Client: What is the target, and where does the binder sit?

Consultant: It is a bacterial peptidyl-prolyl cis-trans isomerase, an enzyme that helps peptide bonds preceding proline switch conformation. The site is a broad surface of loops and short helices.

Client: Here is the target sequence: MVVQTWKPRTVEIRTVRGVIRVELACPQAPLTCLNFLQLAGQGFFNGLTFHRVVPDFVVQAGDPRGDGAGGPGYDIRDEINPLRYERGTVGMALSGPDTGGSQFFIALAPQPHLDGGYTVFGRVTAGDEVLDQIQADDRIEQVVEVR

The starting design is a 94-residue helical minibinder: MTEIEKQVEIMKEFVPELKDVDEELLKKMAEKYVKELGYDVESHYKAQNLARELLAEDGEKGEKIIAELIKEQPKDYKEFLEKLEKIQEENEKQ

A model of the two together, with the target as the first chain:
């Protein structure tokens, strides 16, 4: 039996509306989580916006272009896993198979039609009330790993 | 047994925790891997298992290796696995 040993890591997404704390699902999506941590550590997300906010569905961010088409200049392979989309679930935005990069979304309510289709790589553990305050074009000030 | 059901059994072989996951979800995942992504399910899980091991055991070194591989844009998990295994062989020689 192969044991998944890379333990979860935690980030804070610091927005103009407040701080959202996310536990990264490192055991289930190690490549996606590492990519996110690397981008965060490089300041990639600083000043990017929540360019897509859809009530009762998702808030989406991480596009340096701001129009849904941008990424970090490379694509990562999908890491489909059995984690389900519930309120606060963090997933990798895609424009087709294996097109993940820097864009991510946070589910505002259960989204069972996304289960098994988009890499889940985190869940919100604090700042739940901030999710309801996010408006289109709100800025991410910083994403930082904690601990 | 259907082809998708066979792939689900392969998935459970590599990740025993999947035995507790709803069969409908496992089939959806297997369909995604095989039909939409064109992936070899075995290569996918082998690559992830090896990556997790490196990230857990080697800390900063493992992170550097994996981050560099991601940016090399391997076209699928078979290529990813081959590159990762080659890097491990080189490390063992040092």
């Amino acid at each position: 039996m192969v044991v998944q040993t890379w333990k979860p890591r935690t980030v804070e997404i610091r927005t103009v509306r407040g701080v959202i704390r996310v536990e990264l699902a490192c055991p289930q999506a190690p490549l996606t989580c590492l990519n996110f941590l690397q981008l965060a550590g490089q300041g990639f997300f600083n000043g990017l916006t929540f360019h897509r906010v859809v009530p009762d569905f998702v808030v989406q961010a991480g596009d340096p272009r701001g129009d849904g088409a941008g990424g970090p200049g490379y694509d990562i392979r999908d890491e489909i896993n059995p984690l389900r989309y519930e309120r606060g679930t963090v997933g990798m935005a895609l424009s087709g198979p294996d097109t993940g990069g820097s864009q991510f979304f946070i589910a505002l309510a259960p989204q069972p039609h996304l289960d098994g289709g988009y890499t889940v790589f985190g869940r919100v553990t604090a700042g739940d009330e901030v999710l309801d305050q996010i408006q289109a074009d709100d800025r991410i000030e910083q994403v930082v790993e904690v601990r | 047994m259907t082809e998708i059901e066979k792939q689900v059994e392969i998935m459970k072989e590599f990740v025993p925790e999947l035995k507790d996951v709803d069969e409908e979800l496992l089939k959806k995942m297997a369909e995604k891997y095989v039909k939409e992504l064109g992936y070899d399910v075995e290569s996918h899980y082998k690559a992830q298992n090896l990556a997790r091991e490196l990230l857990a055991e080697d800390g900063e070194k493992g992170e550097k290796i994996i981050a560099e591989l991601i940016k090399e844009q391997p076209k699928d998990y078979k290529e990813f696995l081959e590159k990762l295994e080659k890097i491990q062989e080189e490390n063992e020689k040092q």

Consultant: All structures and binding outcomes here are computed predictions, not experimental measurements. The binder covers target W6, P27 to Q38, Y74 to P82, and loops around D98 and D115. Swaps always refer to the binder, and each variant is compared with the running best, initially this design.

Client: What does E36R/L55K do?

Consultant: Predicted affinity is far lower, and the variant has no reliable pose. Originally, binder L55 in helix 4 rests against target W6, while E36 only grazes target P97. Putting a charge in that greasy contact may be costly, but neither swap is isolated.

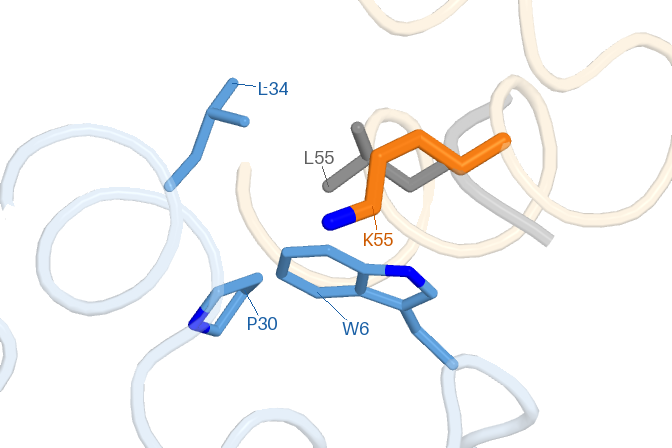
L55K, overlaid on the earlier pose near target W6, P30 and L34, with the old side chain gray, the new orange and the target blue. In every panel, a dashed line is a polar contact in that particular model; the discussion ignores those that don't recur across predictions.

Client: And E63L/Y77F?

Consultant: The modelled interface deteriorates sharply. In helix 5, leucine keeps contact with target L34 but gives up the salt bridge to target R9. In helix 6, phenylalanine still lies against target L31 and R77 but lacks tyrosine's hydroxyl, and hydrogen bonds to the target backbone disappear. Either change could contribute.

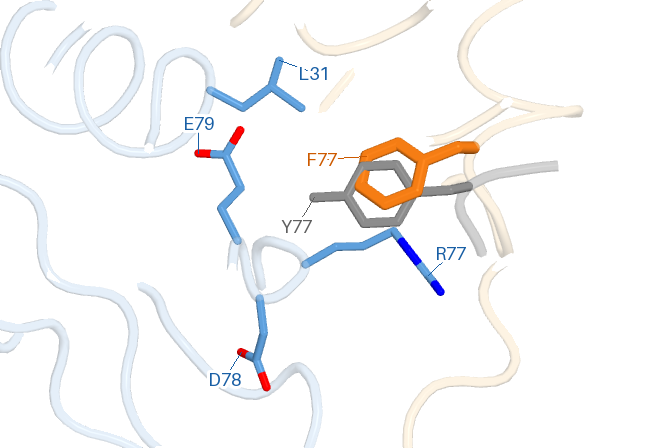
Y77F beside target L31, R77 and D78.

Client: How about L25M/R52Q?

Consultant: The prediction is essentially unchanged. Methionine in helix 3 adds target R84 to leucine's contacts with P82 and D115. Glutamine keeps the hydrogen bond to target P27's backbone and trades contact with Q4 for a bond to W6's backbone, so arginine's charge seems dispensable.

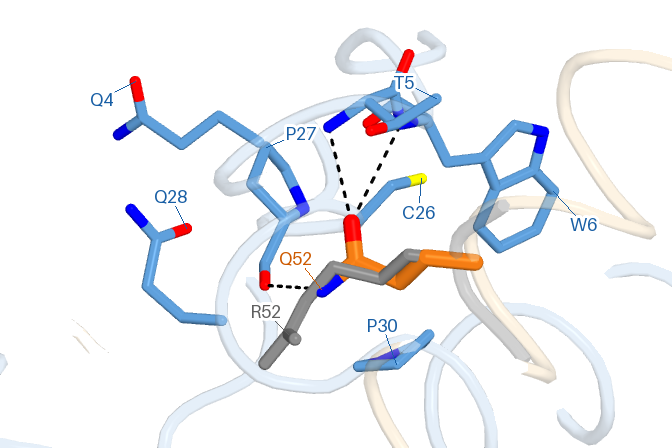
R52Q among target Q4, W6, P27 and P30.

Client: What if the pair is F14L/L25M?

Consultant: It comes out level in the prediction. Binder position 14 goes from no stable contact to brushing the target's N-terminus. Methionine stays on target P82, this time exchanging D115 for R84.

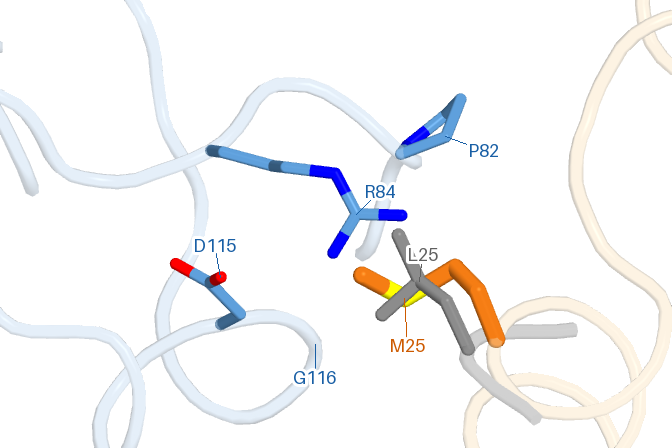
L25M near target P82, R84 and D115.

Client: What happens with M29W/P74Y?

Consultant: Predicted affinity holds steady. Tryptophan keeps target P82 and reaches G116, but leaves I80 and N81, while binder V21 and L25 lose P82. The loop tyrosine retains proline's backbone bond to target R77 and also leans on that residue. The added bulk appears merely to redistribute contacts.

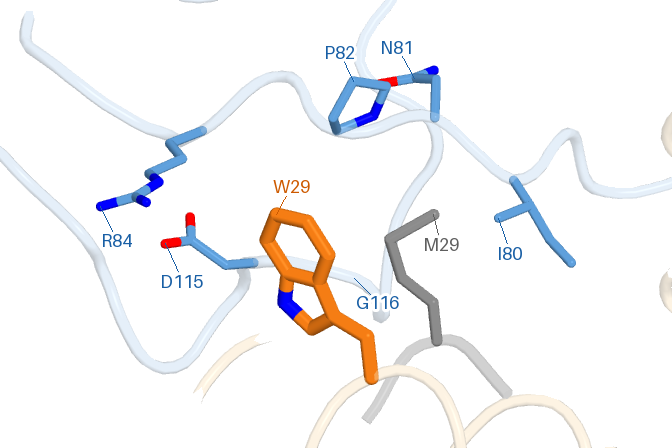
M29W with target I80, N81, P82 and G116.

Client: And L37R/A56K?

Consultant: That is a predicted loss, although arginine keeps leucine's contact with target P97 and forms salt bridges to D78 and D98. Lysine presses on target T5, which alanine only skimmed. Binder K32 loses target I80, and binder R52 loses some packing. The bridges may not repay the cost of shielding charges from water.

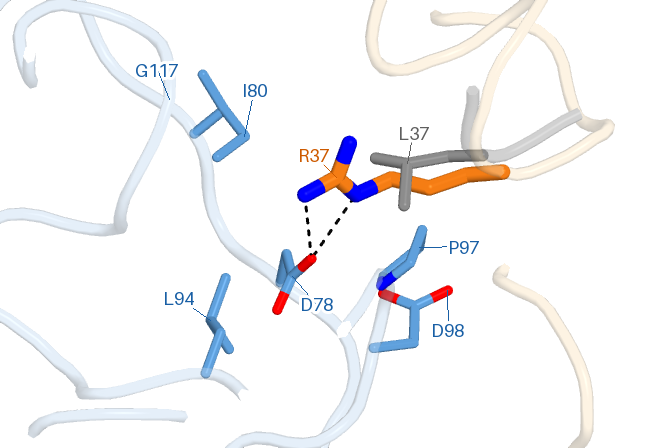
L37R near target D78, I80, P97 and D98.

Client: How does Q48D/A51V fare?

Consultant: It comes out behind in the prediction. Binder Q48, in helix 4, hydrogen-bonds to target E79; aspartate instead sets a negative charge beside that acid. Repulsion plausibly outweighs valine's new contact with target P30.

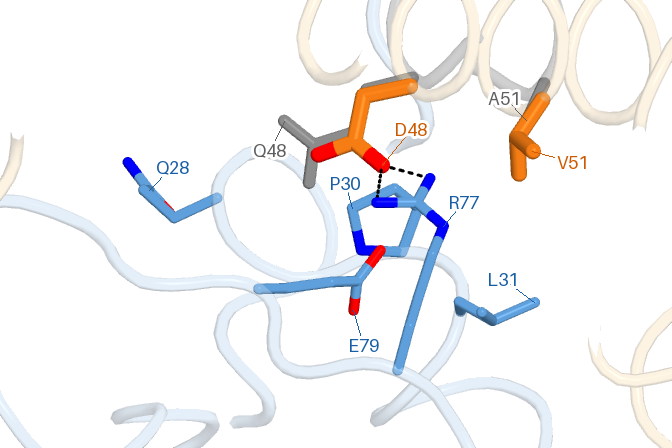
Q48D and A51V near target P30, L31 and E79.

Client: What about L37A/Q48K?

Consultant: The predicted loss is large. Alanine is too short to hold target P97. Despite its complementary charge, lysine leaves target E79 for P30 and the backbone of Q28. Binder Y39 also loses its hydrogen bond to target D98. The blame cannot be divided between the swaps.

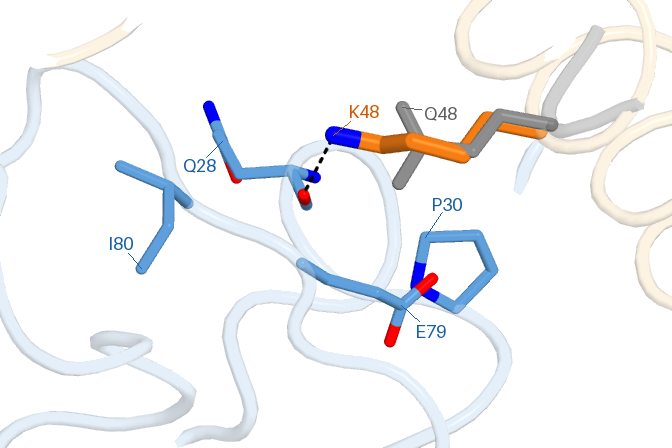
Q48K with target Q28, P30 and E79.

Client: What does R52L/Q73E give?

Consultant: Predicted affinity is higher, making this the running best. Leucine gives up arginine's backbone bond to target P27 but lies against W6 and P30, which suit a nonpolar side chain. Glutamate retains glutamine's contacts with target Y74 and D75 while bringing like charges together. Leucine looks the likelier contributor, though that is an inference.

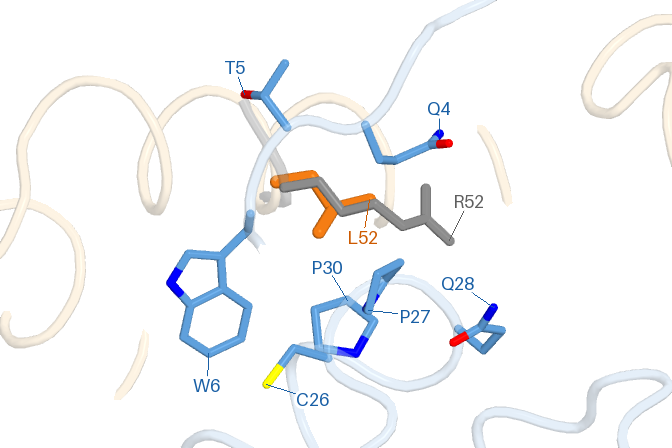
R52L beside target W6, P27 and P30.

Client: Building on that, L25I/E63V?

Consultant: It falls far behind in the prediction. Isoleucine scarcely reaches target P82 and loses D115, while valine keeps target L34 without the R9 salt bridge. Both residues branch close to the backbone, which may also suit these helices poorly.

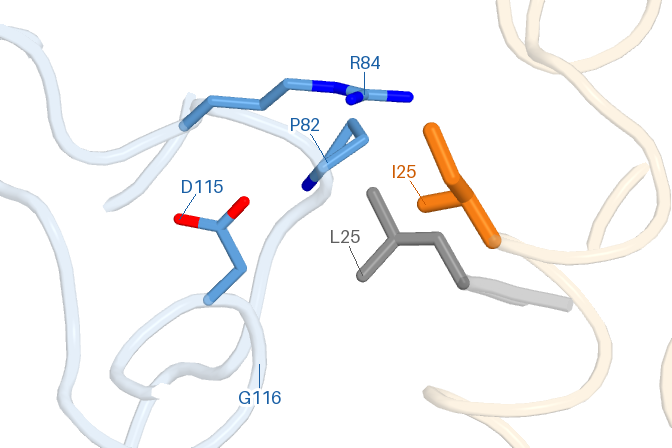
L25I near target P82, R84 and D115.

Client: And L52M/F80L?

Consultant: The modelled interface is about as good as before. Methionine covers target W6 and P30 as leucine does, and touches P27. Shrinking binder F80 loosens contact with target L31, which binder Y77 also loses, without an evident net cost.

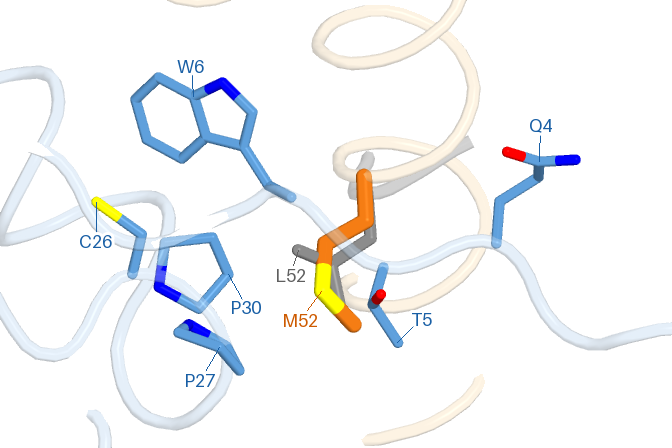
L52M against target W6, P27 and P30.

Client: What comes of Y33F/H44F?

Consultant: The modelled interface improves, and both swaps join the running best. Binder F33 stays on target I80 without tyrosine's backbone hydrogen bond. F44 settles against target E79, which histidine hardly reached, and binder Y39 gains a bond to target D78's backbone. Closer packing may more than replace the hydroxyl.

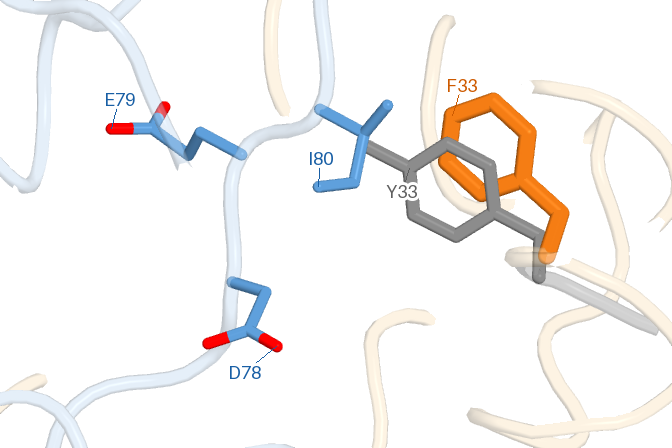
Y33F beside target D78, E79 and I80.

Client: Then F44I/E57N?

Consultant: Predicted affinity is lower. Isoleucine loses target E79, and binder Y39's bond to target D78 goes too. Binder position 57 has no stable target contact in either form, so the missing ring is the likelier cause.

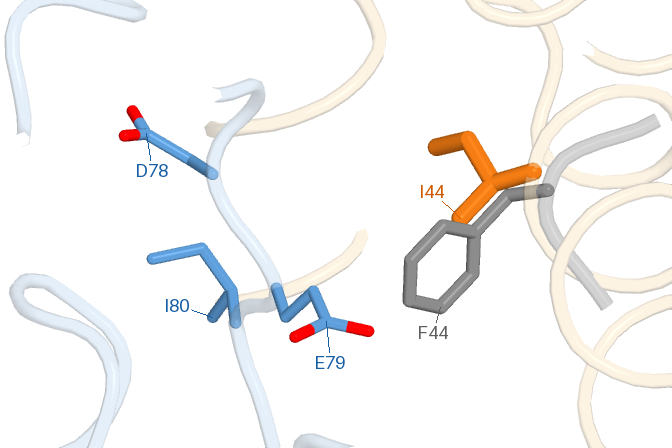
F44I near target E79 and I80.

Client: How about E63S/E73Y?

Consultant: There is no clear predicted gain or loss. Serine drops the salt bridge to target R9 and nearly leaves L34. Tyrosine removes the like-charge pairing, lies along target D75 to R77 and bonds to D98's backbone. These effects may cancel, or the bridge may matter less than the earlier losses suggest.

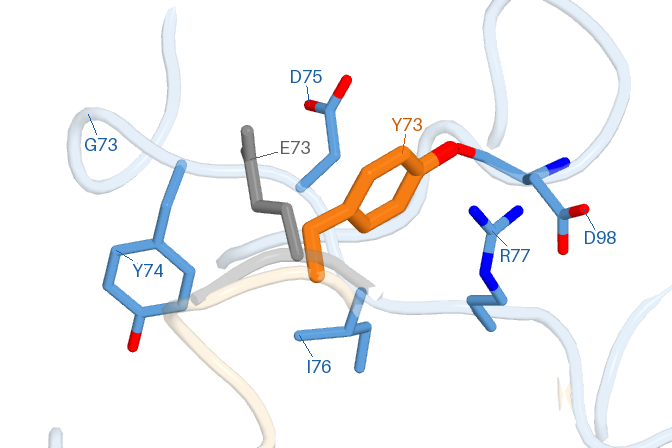
E73Y with target D75, I76, R77 and D98.

Client: And A51V/E73Q?

Consultant: Predicted affinity stays about the same. Valine reaches target P30 and L31 where alanine made only glancing contact, but binder Q48 loses its bond to target Q28. Glutamine preserves the contacts with target Y74 and D75 without the charge, so that repulsion seems minor.

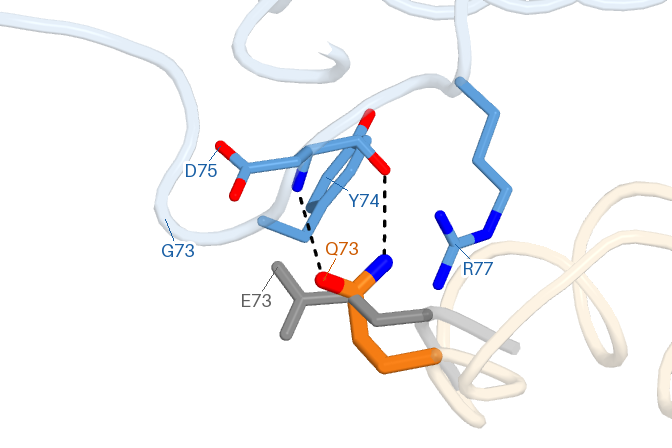
E73Q beside target Y74 and D75.

Client: What does F33M/L52D do?

Consultant: It ties with the running best in the prediction. Methionine takes over the contact with target I80. Aspartate abandons leucine's packing and hydrogen-bonds to target T5 and W6's backbone, while binder L55 picks up target P30 and L34. Position 52 apparently has a polar option too.

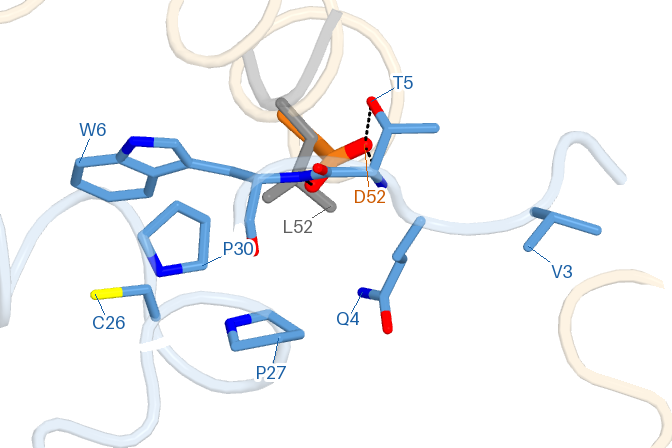
L52D near target Q4, T5 and W6.

Client: And A67G/Y77W?

Consultant: This is a predicted gain and becomes the running best. Tryptophan keeps target L31 and R77 without tyrosine's backbone bonds. Glycine mostly relinquishes target Q38, but binder E63 and K75 gain backbone bonds to target Q38 and R77, respectively. A broader ring and a closer approach could both help.

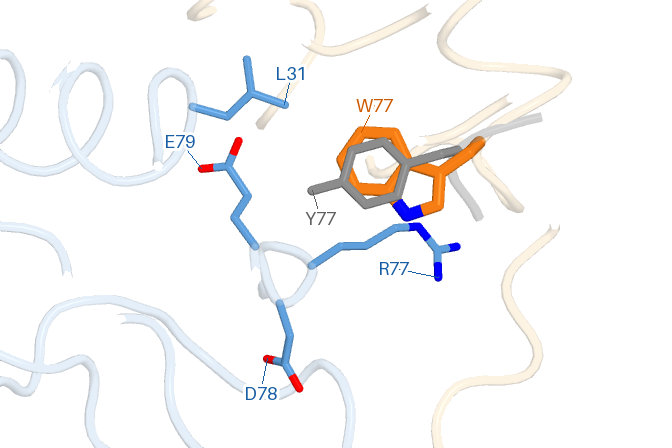
Y77W against target L31 and R77, near D78.

Client: What about D22S/I70V?

Consultant: The prediction barely moves, so neither swap is kept. The loop serine hydrogen-bonds to target R84, which aspartate only grazed. Valine holds target L31 and I76 but loses Y74, and binder K28 loses its bond to target H113. The changes may offset each other.

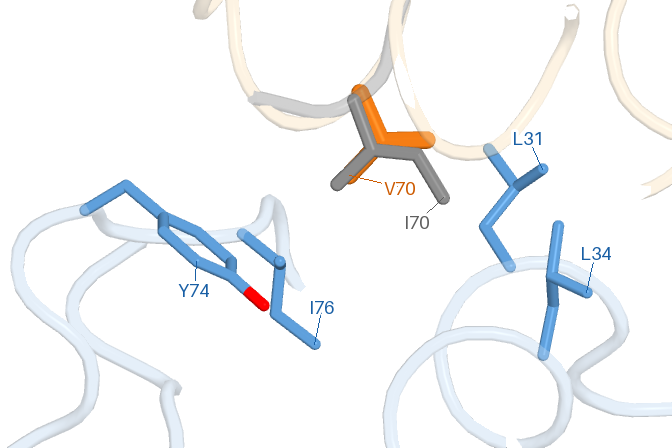
I70V among target L31, Y74 and I76.

Client: Which design is best overall?

Consultant: The one carrying Y33F/H44F/R52L/A67G/Q73E/Y77W. It comes out far ahead of the start in the prediction, with a confidently modelled interface.

Its sequence is: MTEIEKQVEIMKEFVPELKDVDEELLKKMAEKFVKELGYDVESFYKAQNLALELLAEDGEKGEKIIGELIKEEPKDWKEFLEKLEKIQEENEKQ

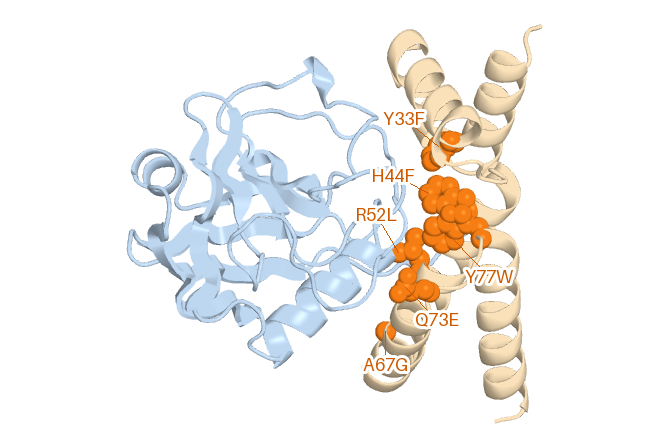
The final complex, with the target pale blue, the binder pale orange and side chains differing from the start as orange spheres.

Client: What does this target want from a binder?

Consultant: The predictions favor broad nonpolar coverage: binder L25 and M29 on target P82, F33 on I80, L37 on P97, L52 and L55 on W6, and I70 on L31. Methionine is tolerated at binder 25, 33 and 52, and 52 also accepts polar residues that bond to the target backbone. Aromatic rings are favored at binder 44, against target E79, and 77, against target L31 and R77, where tryptophan comes paired with G67. The favored polar contacts are binder Q48 to target E79 and binder Y39 to target D78 and D98.

Predicted losses accompany charges at binder 37, 48 or 55, alanine at 37, isoleucine at 25 or 44, and leucine or valine at 63. Those are best avoided, though every swap comes with a partner, so individual effects remain inferences.